The target is the S1 motif domain of polyribonucleotide nucleotidyltransferase, an RNA-degrading enzyme, from Bifidobacterium longum. The site spans several β-strands, the adjoining loops and some helical residues, and it presents a mixture of aromatic, aliphatic and charged side chains.

Target sequence: GETYNGKVVKTTSFGAFVNLTPGTDGLLHISQIRNLANGERIDAVEDVLKEGDTVEVIVQGVDDRGKISLAIP

The binder is a nanobody (VHH), with this starting sequence: QVQLVESGGGLVQAGGSLRLSCAASGYTFSNYAVGWFRQAPGKEREGVAAMLYDGDDVLYADSVKGRFTISRDKGKNTVYLQMDSLKPEDTATYYCAAVSIFATSPRDIHWGQGTQVTVSS

Computed backbone of the complex, before any changes:
């Protein structure tokens, strides 16, 4: 539930992988990225985020293995 | 191992319709984001439609909004793309893709083999 300033490591057509701390990355799915655009239409992740960008995220969930899912606060 | 199998592609005249299906074997889509992507010759692969399998969140590329509908049948562990009012510009190889919402790398994305959709004028 804590807010993090994550760094976009890689963008794909499916979403953005974001690093929170060394060794801890998570997926910000494209539906969450659309929330960043304030409802603006987007055709690609690259319209909103690029590799190296900082993005504010929250940890939405944690699985049995400690892997995280991300969302826009 | 996770396998995704697309079906439903083919040749269709402009204005026509096709329904693509994507079935998963070896796992369920629970806690997965699923989607359809396409790649035309000489172009980058682009997202077409995506959804969280367990929820109501859907997203469409602007170029297909109002014409394409993504859906799923939880009883069959299957995702669909209904494509209506098809245009020659929609001609591409269409890929089903799925990724756990807990994925940490692009390498964790599962891709189908692709199904060809060709729309003639």
């Amino acid at each position: 539930g804590e807010t993090y300033n994550g760094k976009v490591v890689k963008t794909t057509s499916f979403g953005a992988f974001v690093n929170l701390t060394p060794g801890t990355d998570g997926l910000l799915h494209i539906s969450q990225i659309r929330n960043l655009a304030n409802g603006e239409r987007i055709d690609a992740v690259e319209d909103v985020l690029k590799e190296g960008d900082t993005v504010e995220v929250i940890v939405q969930g944690v699985d049995d293995r400690g892997k995280i899912s991300l969302a826009i606060p | 191992q996770v396998q995704l199998v697309e079906s439903g592609g083919g040749l269709v005249q402009a204005g026509g319709s096709l329904r693509l299906s994507c079935a998963a074997s070896g796992y369920t889509f629970s806690n997965y984001a699923v989607g359809w992507f396409r790649q035309a010759p000489g172009k980058e692969r682009e997202g077409v439609a995506a959804m969280l399998y367990d929820g109501d969140d859907v997203l469409y590329a602007d170029s297909v909004k109002g014409r394409f509908t993504i859906s799923r049948d939880k009883g069959k562990n299957t995702v669909y793309l209904q494509m209506d009012s098809l245009k020659p510009e929609d001609t591409a190889t269409y890929y089903c893709a799925a990724v756990s919402i807990f994925a940490t790398s692009p390498r964790d994305i599962h891709w189908g083999q692709g199904t060809q959709v060709t729309v003639s004028s």

All structures and binding outcomes described here are computed predictions, not measurements. Residues are numbered sequentially along each chain, without an antibody numbering scheme. Each step alters the best design so far, the incumbent, and is judged against it.

In step 1, tyrosine in place of Val99 and threonine in place of Ser100, both in the binder's CDR3 loop, are together predicted to impair binding. Val99 rests against target Phe14 and Leu27, while Ser100 only grazes Leu27. The variant cannot be placed reliably on the target, so its contacts are unknown. Tyrosine may be too large for the space, but its effect cannot be separated from the threonine's.

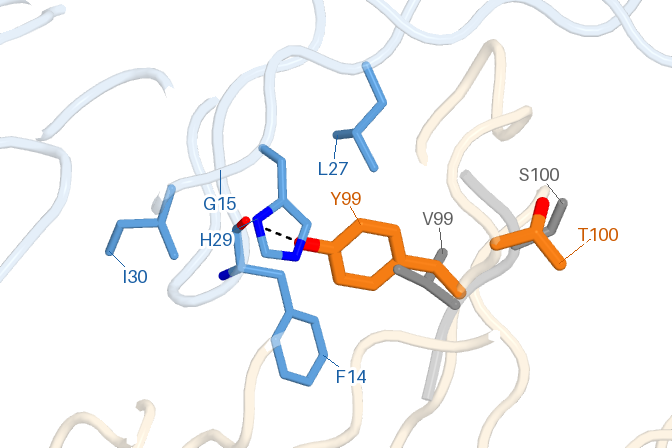
Tyrosine in place of Val99 and threonine in place of Ser100, with old side chains in gray, new ones in orange, and target residues, including Phe14, Leu27 and His29, in blue. Throughout, dashed lines are the polar contacts of just the one model drawn; the text counts only contacts that most of the models share.

Step 2 puts serine in place of Ala97 and isoleucine in place of Thr104, again in CDR3, and comes out behind in the prediction. Ala97 lightly touches target Phe14, and Thr104 lies against target Asp25 and Lys67. No dependable pose emerges for the variant. Either a hydroxyl added beside an aromatic ring or one removed beside charged residues could be the mismatch.

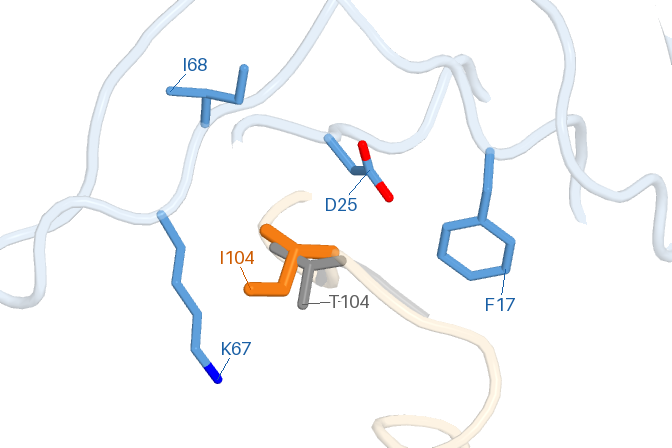
Isoleucine in place of Thr104, with target Phe17, Asp25, Lys67 and Ile68.

Valine in place of Ile101 and isoleucine in place of Phe102, the CDR3 substitutions of step 3, are predicted to destabilize the complex. Ile101 meets target Ser69, while the Phe102 ring spreads over target Gly61, Val62, Asp63, Lys67, Ile68 and Ser69. Isoleucine probably cannot cover that strand surface as a flat ring does, although both side chains shrink at once and the new pose is uncertain.

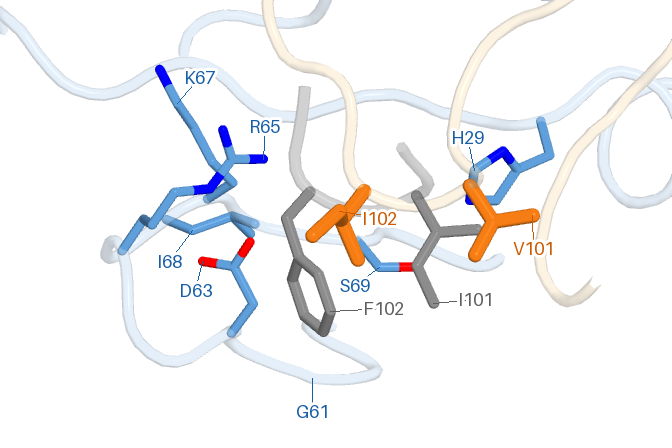
Valine in place of Ile101 and isoleucine in place of Phe102, with target residues including Gly61, Asp63, Lys67 and Ser69.

In step 4, leucine in place of Gly35 in CDR1, combined with isoleucine in place of Phe102, is expected to hurt. Gly35 sits just within reach of target Phe14, where an added side chain could cause crowding. The variant has no well-defined binding mode. Loss of the binder's Phe102 ring is shared with step 3, which suggests that it matters without isolating its effect.

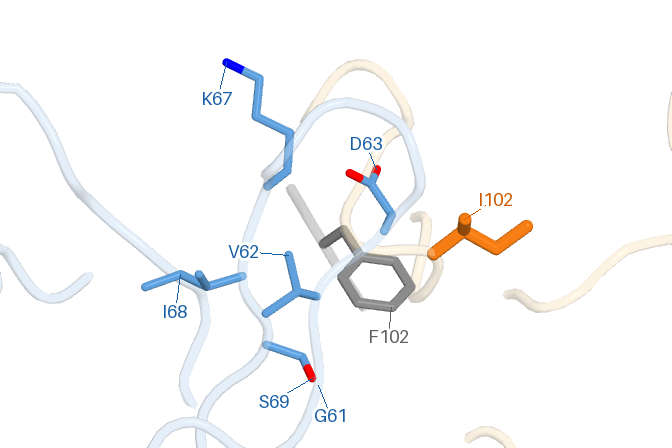
Isoleucine in place of Phe102, laid onto the earlier design's pose, with target Gly61 to Asp63 and Lys67 to Ser69.

Step 5, leucine in place of Ile101, leaves predicted binding about the same. Isoleucine presses on target Ser69, whereas leucine brushes target Leu27, Ile68 and Ser69. Moving the branch point apparently trades a firmer contact for lighter ones at little net cost, and the starting design remains the incumbent.

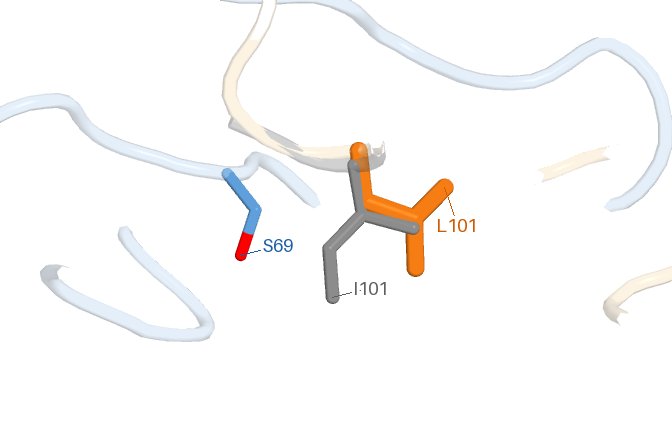
Leucine in place of Ile101, with target Ser69.

With methionine in place of Val99, step 6 is predicted to impair binding. Valine's contacts with target Phe14 and Leu27 give way to an unresolved pose. Since methionine is also nonpolar, hydrophobicity alone seems insufficient here, and a long, flexible chain may fit less well than a compact, branched one.

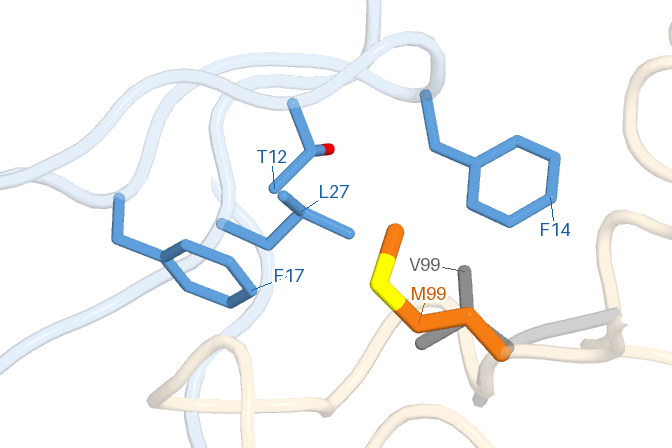
Methionine in place of Val99, with target Thr12, Phe14, Phe17 and Leu27.

Step 7 puts methionine in place of Leu59 in CDR2 and comes out roughly level in the prediction. The side chain keeps its contact with target Ile30 and exchanges target Arg34 for Ile42. Elsewhere, target His29 gains binder Ile101 as a partner but loses Ala33, and binder Asp62 loses its packing and salt bridge with target Arg41. These shifts may offset one another, and the substitution is not kept.

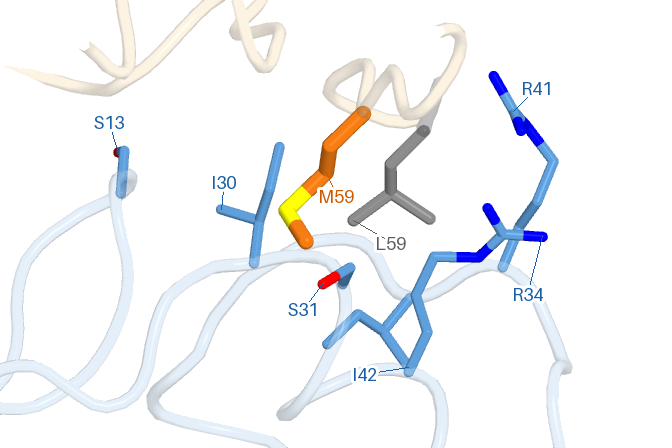
Methionine in place of Leu59, with target residues including Ile30, Arg34, Arg41 and Ile42.

In step 8, valine in place of Leu59 and asparagine in place of Phe102 are predicted to destabilize the complex. Valine shortens the side chain that reaches target Ile30 and Arg34. Asparagine offers a small polar amide where a ring had covered the target strands around Val62 and Ile68. Either could cost packing, but the variant's placement is too uncertain to tell.

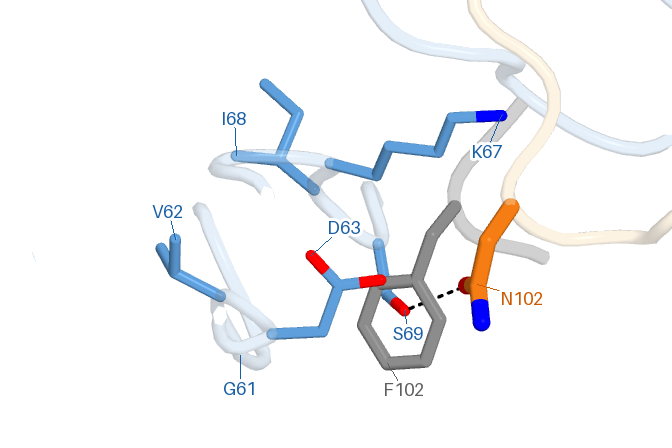
Asparagine in place of Phe102, with target Gly61 to Asp63 and Lys67 to Ser69.

Valine in place of Ala97 is expected to hurt in step 9. The alanine methyl group only just reaches target Phe14, which might suggest a gap to fill, yet valine yields no reliable complex. There is perhaps too little room at the base of CDR3 for a branched side chain.

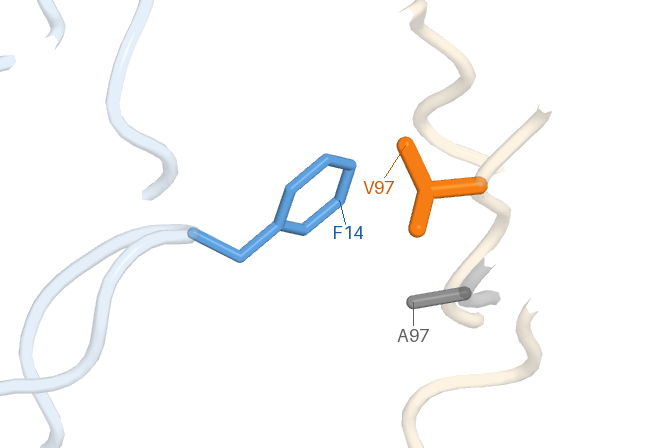
Valine in place of Ala97, with target Phe14.

Step 10, leucine in place of Val99, is predicted to improve binding. Leucine retains target Phe14 and Leu27 and also reaches Phe17. Binder Ala50 now meets target Phe14, and binder Asp57 forms a salt bridge with target Arg34. In exchange, binder Ala33 and Pro106 lose their packing with target His29 and Thr12, respectively, and binder Asp62 loses a backbone hydrogen bond to target Asp43. Leucine plausibly suits this hydrophobic patch because it reaches farther than valine while being less flexible than methionine and smaller than tyrosine. The Leu99 design becomes the incumbent.

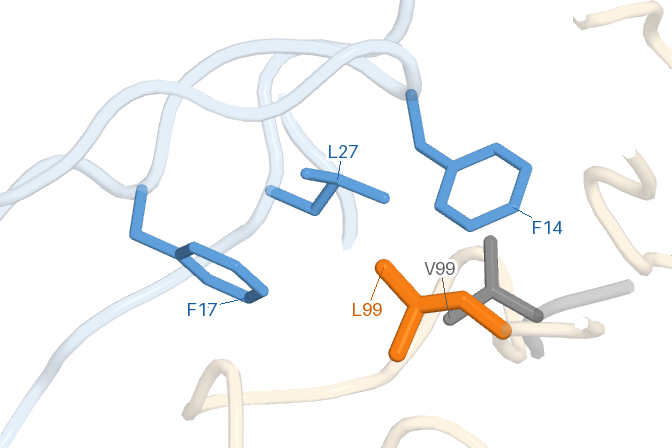
Leucine in place of Val99, with target Phe14, Phe17 and Leu27.

Step 11 puts valine in place of Ala97 on this new background and comes out far behind in the prediction. Ala97 now sits firmly against target Phe14, and the valine variant again lacks a trustworthy pose. The closer fit may leave even less room for extra methyl groups.

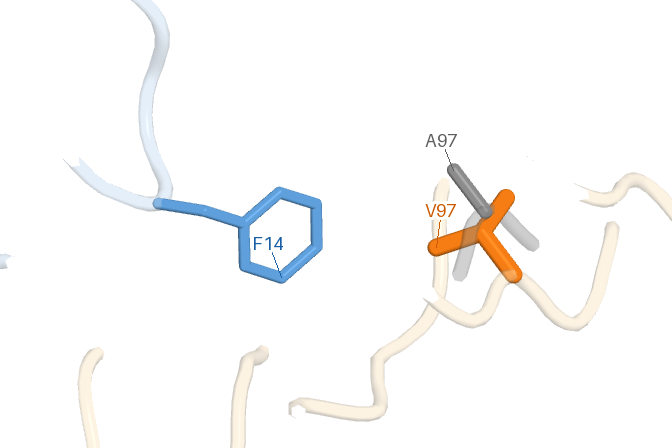
Valine in place of Ala97, beside target Phe14.

In step 12, isoleucine in place of Gly35 is predicted to destabilize the complex severely. Glycine makes only glancing contact with target Phe14, and no clear arrangement is found with isoleucine. Together with step 4, this suggests that the absence of a side chain here leaves space for the target's ring.

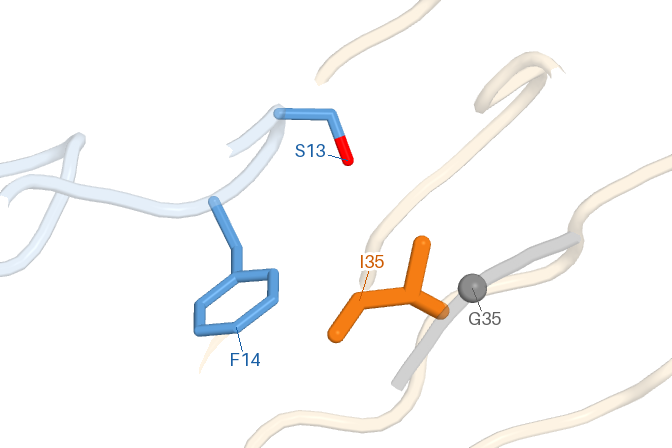
Isoleucine in place of Gly35, with target Ser13 and Phe14.

Glutamate in place of Ser105 and tryptophan in place of Ile109, both in CDR3, are expected to hurt greatly in step 13. Ser105 skims target Phe17, and Ile109 leans on target Phe14. The variant's contacts cannot be established. A charge near the hydrophobic patch, an oversized ring or both could be responsible.

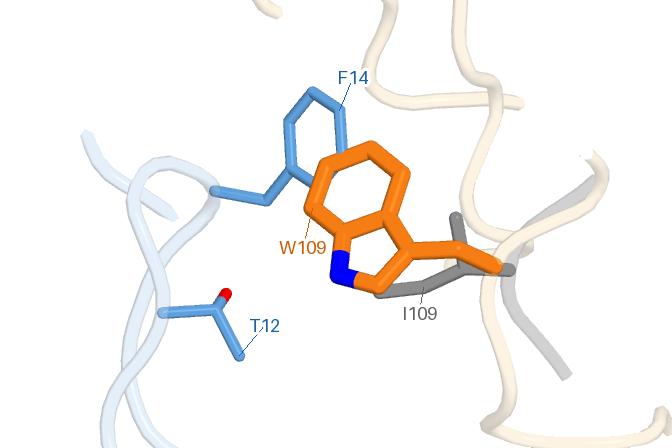
Tryptophan in place of Ile109, laid onto the earlier design's pose, with target Thr12 and Phe14.

Step 14 combines isoleucine in place of Leu59 with valine in place of Ile109 and is predicted to impair binding. In the incumbent, Leu59 nestles among target Ile30, Ile42, Asp43 and Ala44. Altered branching could disturb that fit, and the shorter valine could fall short of target Phe14. With no reliable pose and both changes made together, the cause remains open.

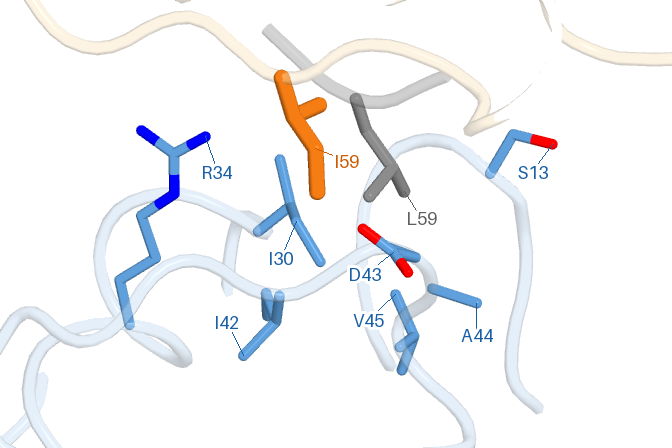
Isoleucine in place of Leu59, with target residues including Ile30, Ile42, Asp43 and Ala44.

In step 15, threonine in place of Val58 in CDR2 and serine in place of Thr104 come out behind in the prediction. Val58 has no consistent target contact, and Thr58 only grazes target Arg34. Ser104 preserves the packing on target Asp25 and adds a hydrogen bond to target Lys67, while binder Asp57 loses its packing against target Ser31. That loss might outweigh the new bond, but neither substitution is tested alone, and the pair is discarded.

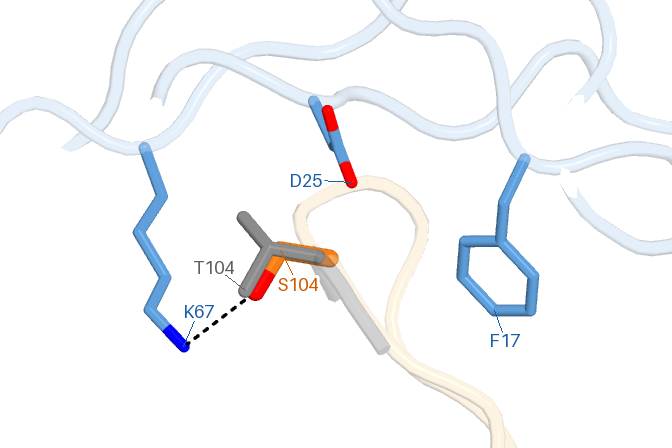
Serine in place of Thr104, with target Phe17, Asp25 and Lys67.

Step 16, leucine in place of Ala103 in CDR3, is predicted to impair binding sharply. Alanine lightly touches target Phe17, Gly26, Leu27 and Ile68, and in the starting design its backbone hydrogen bonds to that of Leu27. The leucine variant cannot be positioned with confidence. A larger side chain probably keeps the loop from lying close to the target strand.

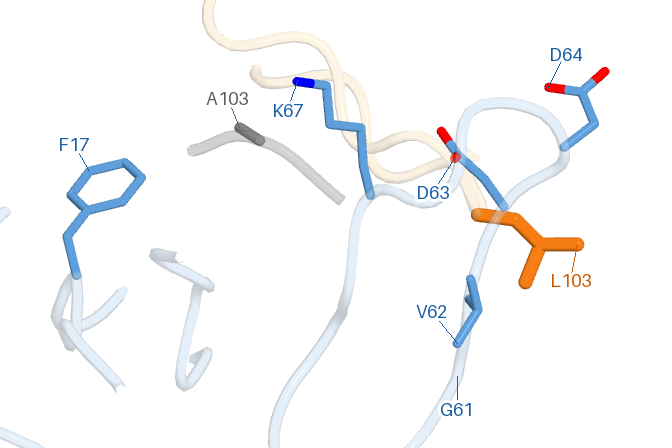
Leucine in place of Ala103, laid onto the earlier design's pose, with target residues including Phe17, Val62, Asp63 and Lys67.

Valine in place of Ser105 puts step 17 far behind in the prediction. Serine has only a faint contact with target Phe17, and the variant's pose is undetermined, so the contacts do not explain so large an effect. A small polar residue may support the shape of CDR3, which would also fit step 13.

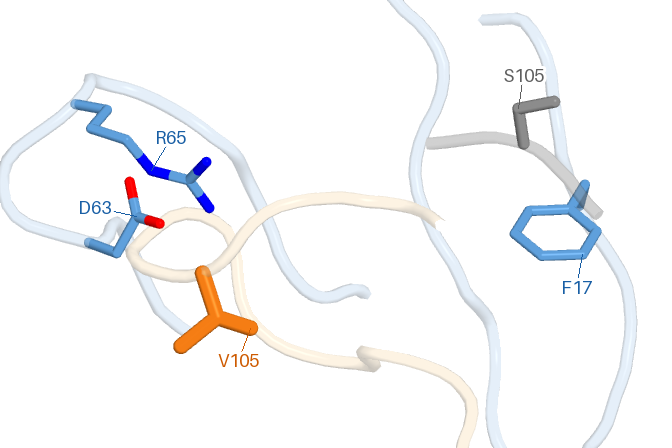
Valine in place of Ser105, laid onto the earlier design's pose, with target Phe17, Asp63 and Arg65.

In step 18, valine in place of Ala33 in CDR1 and serine in place of Thr104 are predicted to stabilize the complex greatly. Val33 contacts target Phe14 as alanine did, but has more nonpolar surface to offer. Ser104 again stays against target Asp25 and hydrogen bonds to target Lys67, and binder Ala103 regains its backbone hydrogen bond with target Leu27. The contrast with step 15 suggests that the serine's companion matters, although the gain cannot be assigned to either substitution alone. Both join Leu99 in the incumbent.

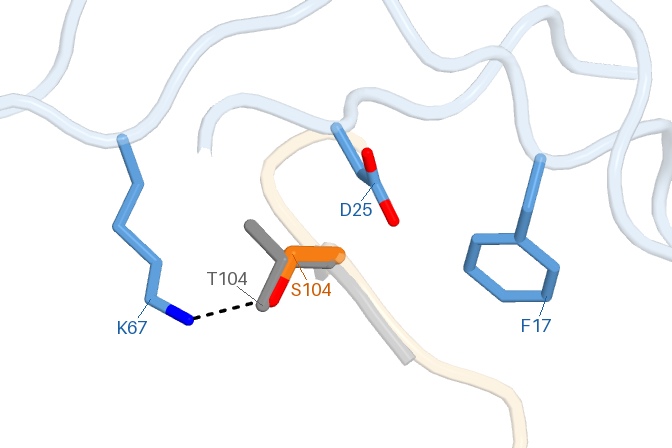
Serine in place of Thr104, beside target Phe17, Asp25 and Lys67.

Step 19, phenylalanine in place of Ile109, is expected to help. In the current incumbent, Ile109 no longer holds a steady contact with the target, whereas phenylalanine lies against target Thr12 and Phe14. Its ring probably spans a gap that isoleucine leaves open. The tryptophan of step 13 is bulkier and came with another substitution on an earlier background, so it does not rule out an aromatic residue here. Phe109 is retained.

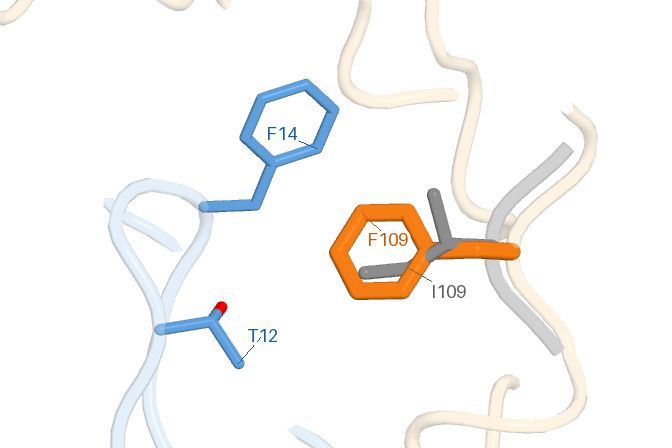
Phenylalanine in place of Ile109, with target Thr12 and Phe14.

The best design overall carries Val33, Leu99, Ser104 and Phe109. It comes out far ahead of the starting design in the prediction, and its interface is modelled with moderate confidence.

Final sequence: QVQLVESGGGLVQAGGSLRLSCAASGYTFSNYVVGWFRQAPGKEREGVAAMLYDGDDVLYADSVKGRFTISRDKGKNTVYLQMDSLKPEDTATYYCAALSIFASSPRDFHWGQGTQVTVSS

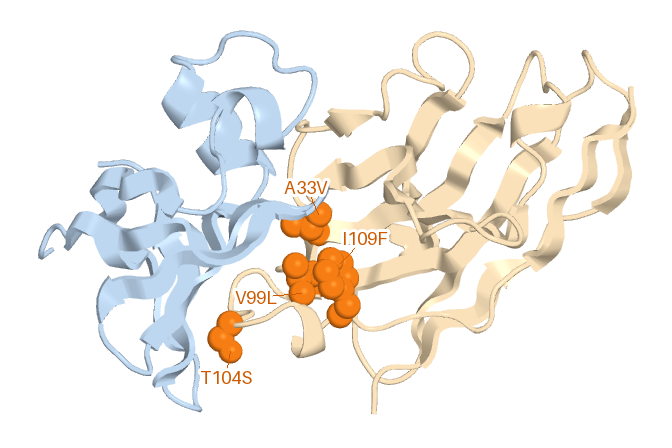
The whole final complex, with the target in pale blue, the binder in pale orange and the side chains that differ from the start as orange spheres.

The predictions favor, above all, a closely fitted nonpolar surround for target Phe14, supplied by binder Val33, Phe37, Ala50, Ala97, Leu99 and Phe109. Single substitutions support leucine at position 99, which also covers target Phe17 and Leu27, and phenylalanine at 109. Along the target's strands, the favored binder keeps an aromatic ring at 102, an alanine at 103 whose backbone pairs with target Leu27, and a serine at 104 that hydrogen bonds to target Lys67. The evidence for positions 33, 102 and 104 comes only from paired substitutions.

Around this core, the predictions accept leucine or methionine at binder position 59 and isoleucine or leucine at 101. The final model also pairs binder Asp57, Lys65 and Asp108 in salt bridges with target Arg34, Asp43 and Lys67, respectively, though none of these positions is varied. The predictions disfavor methionine at binder position 99 and every variant lacking Phe102. They also disfavor larger aliphatic side chains in place of binder Gly35, Ala97, Ala103 or Ser105, where a light contact with the target should not be read as room to grow.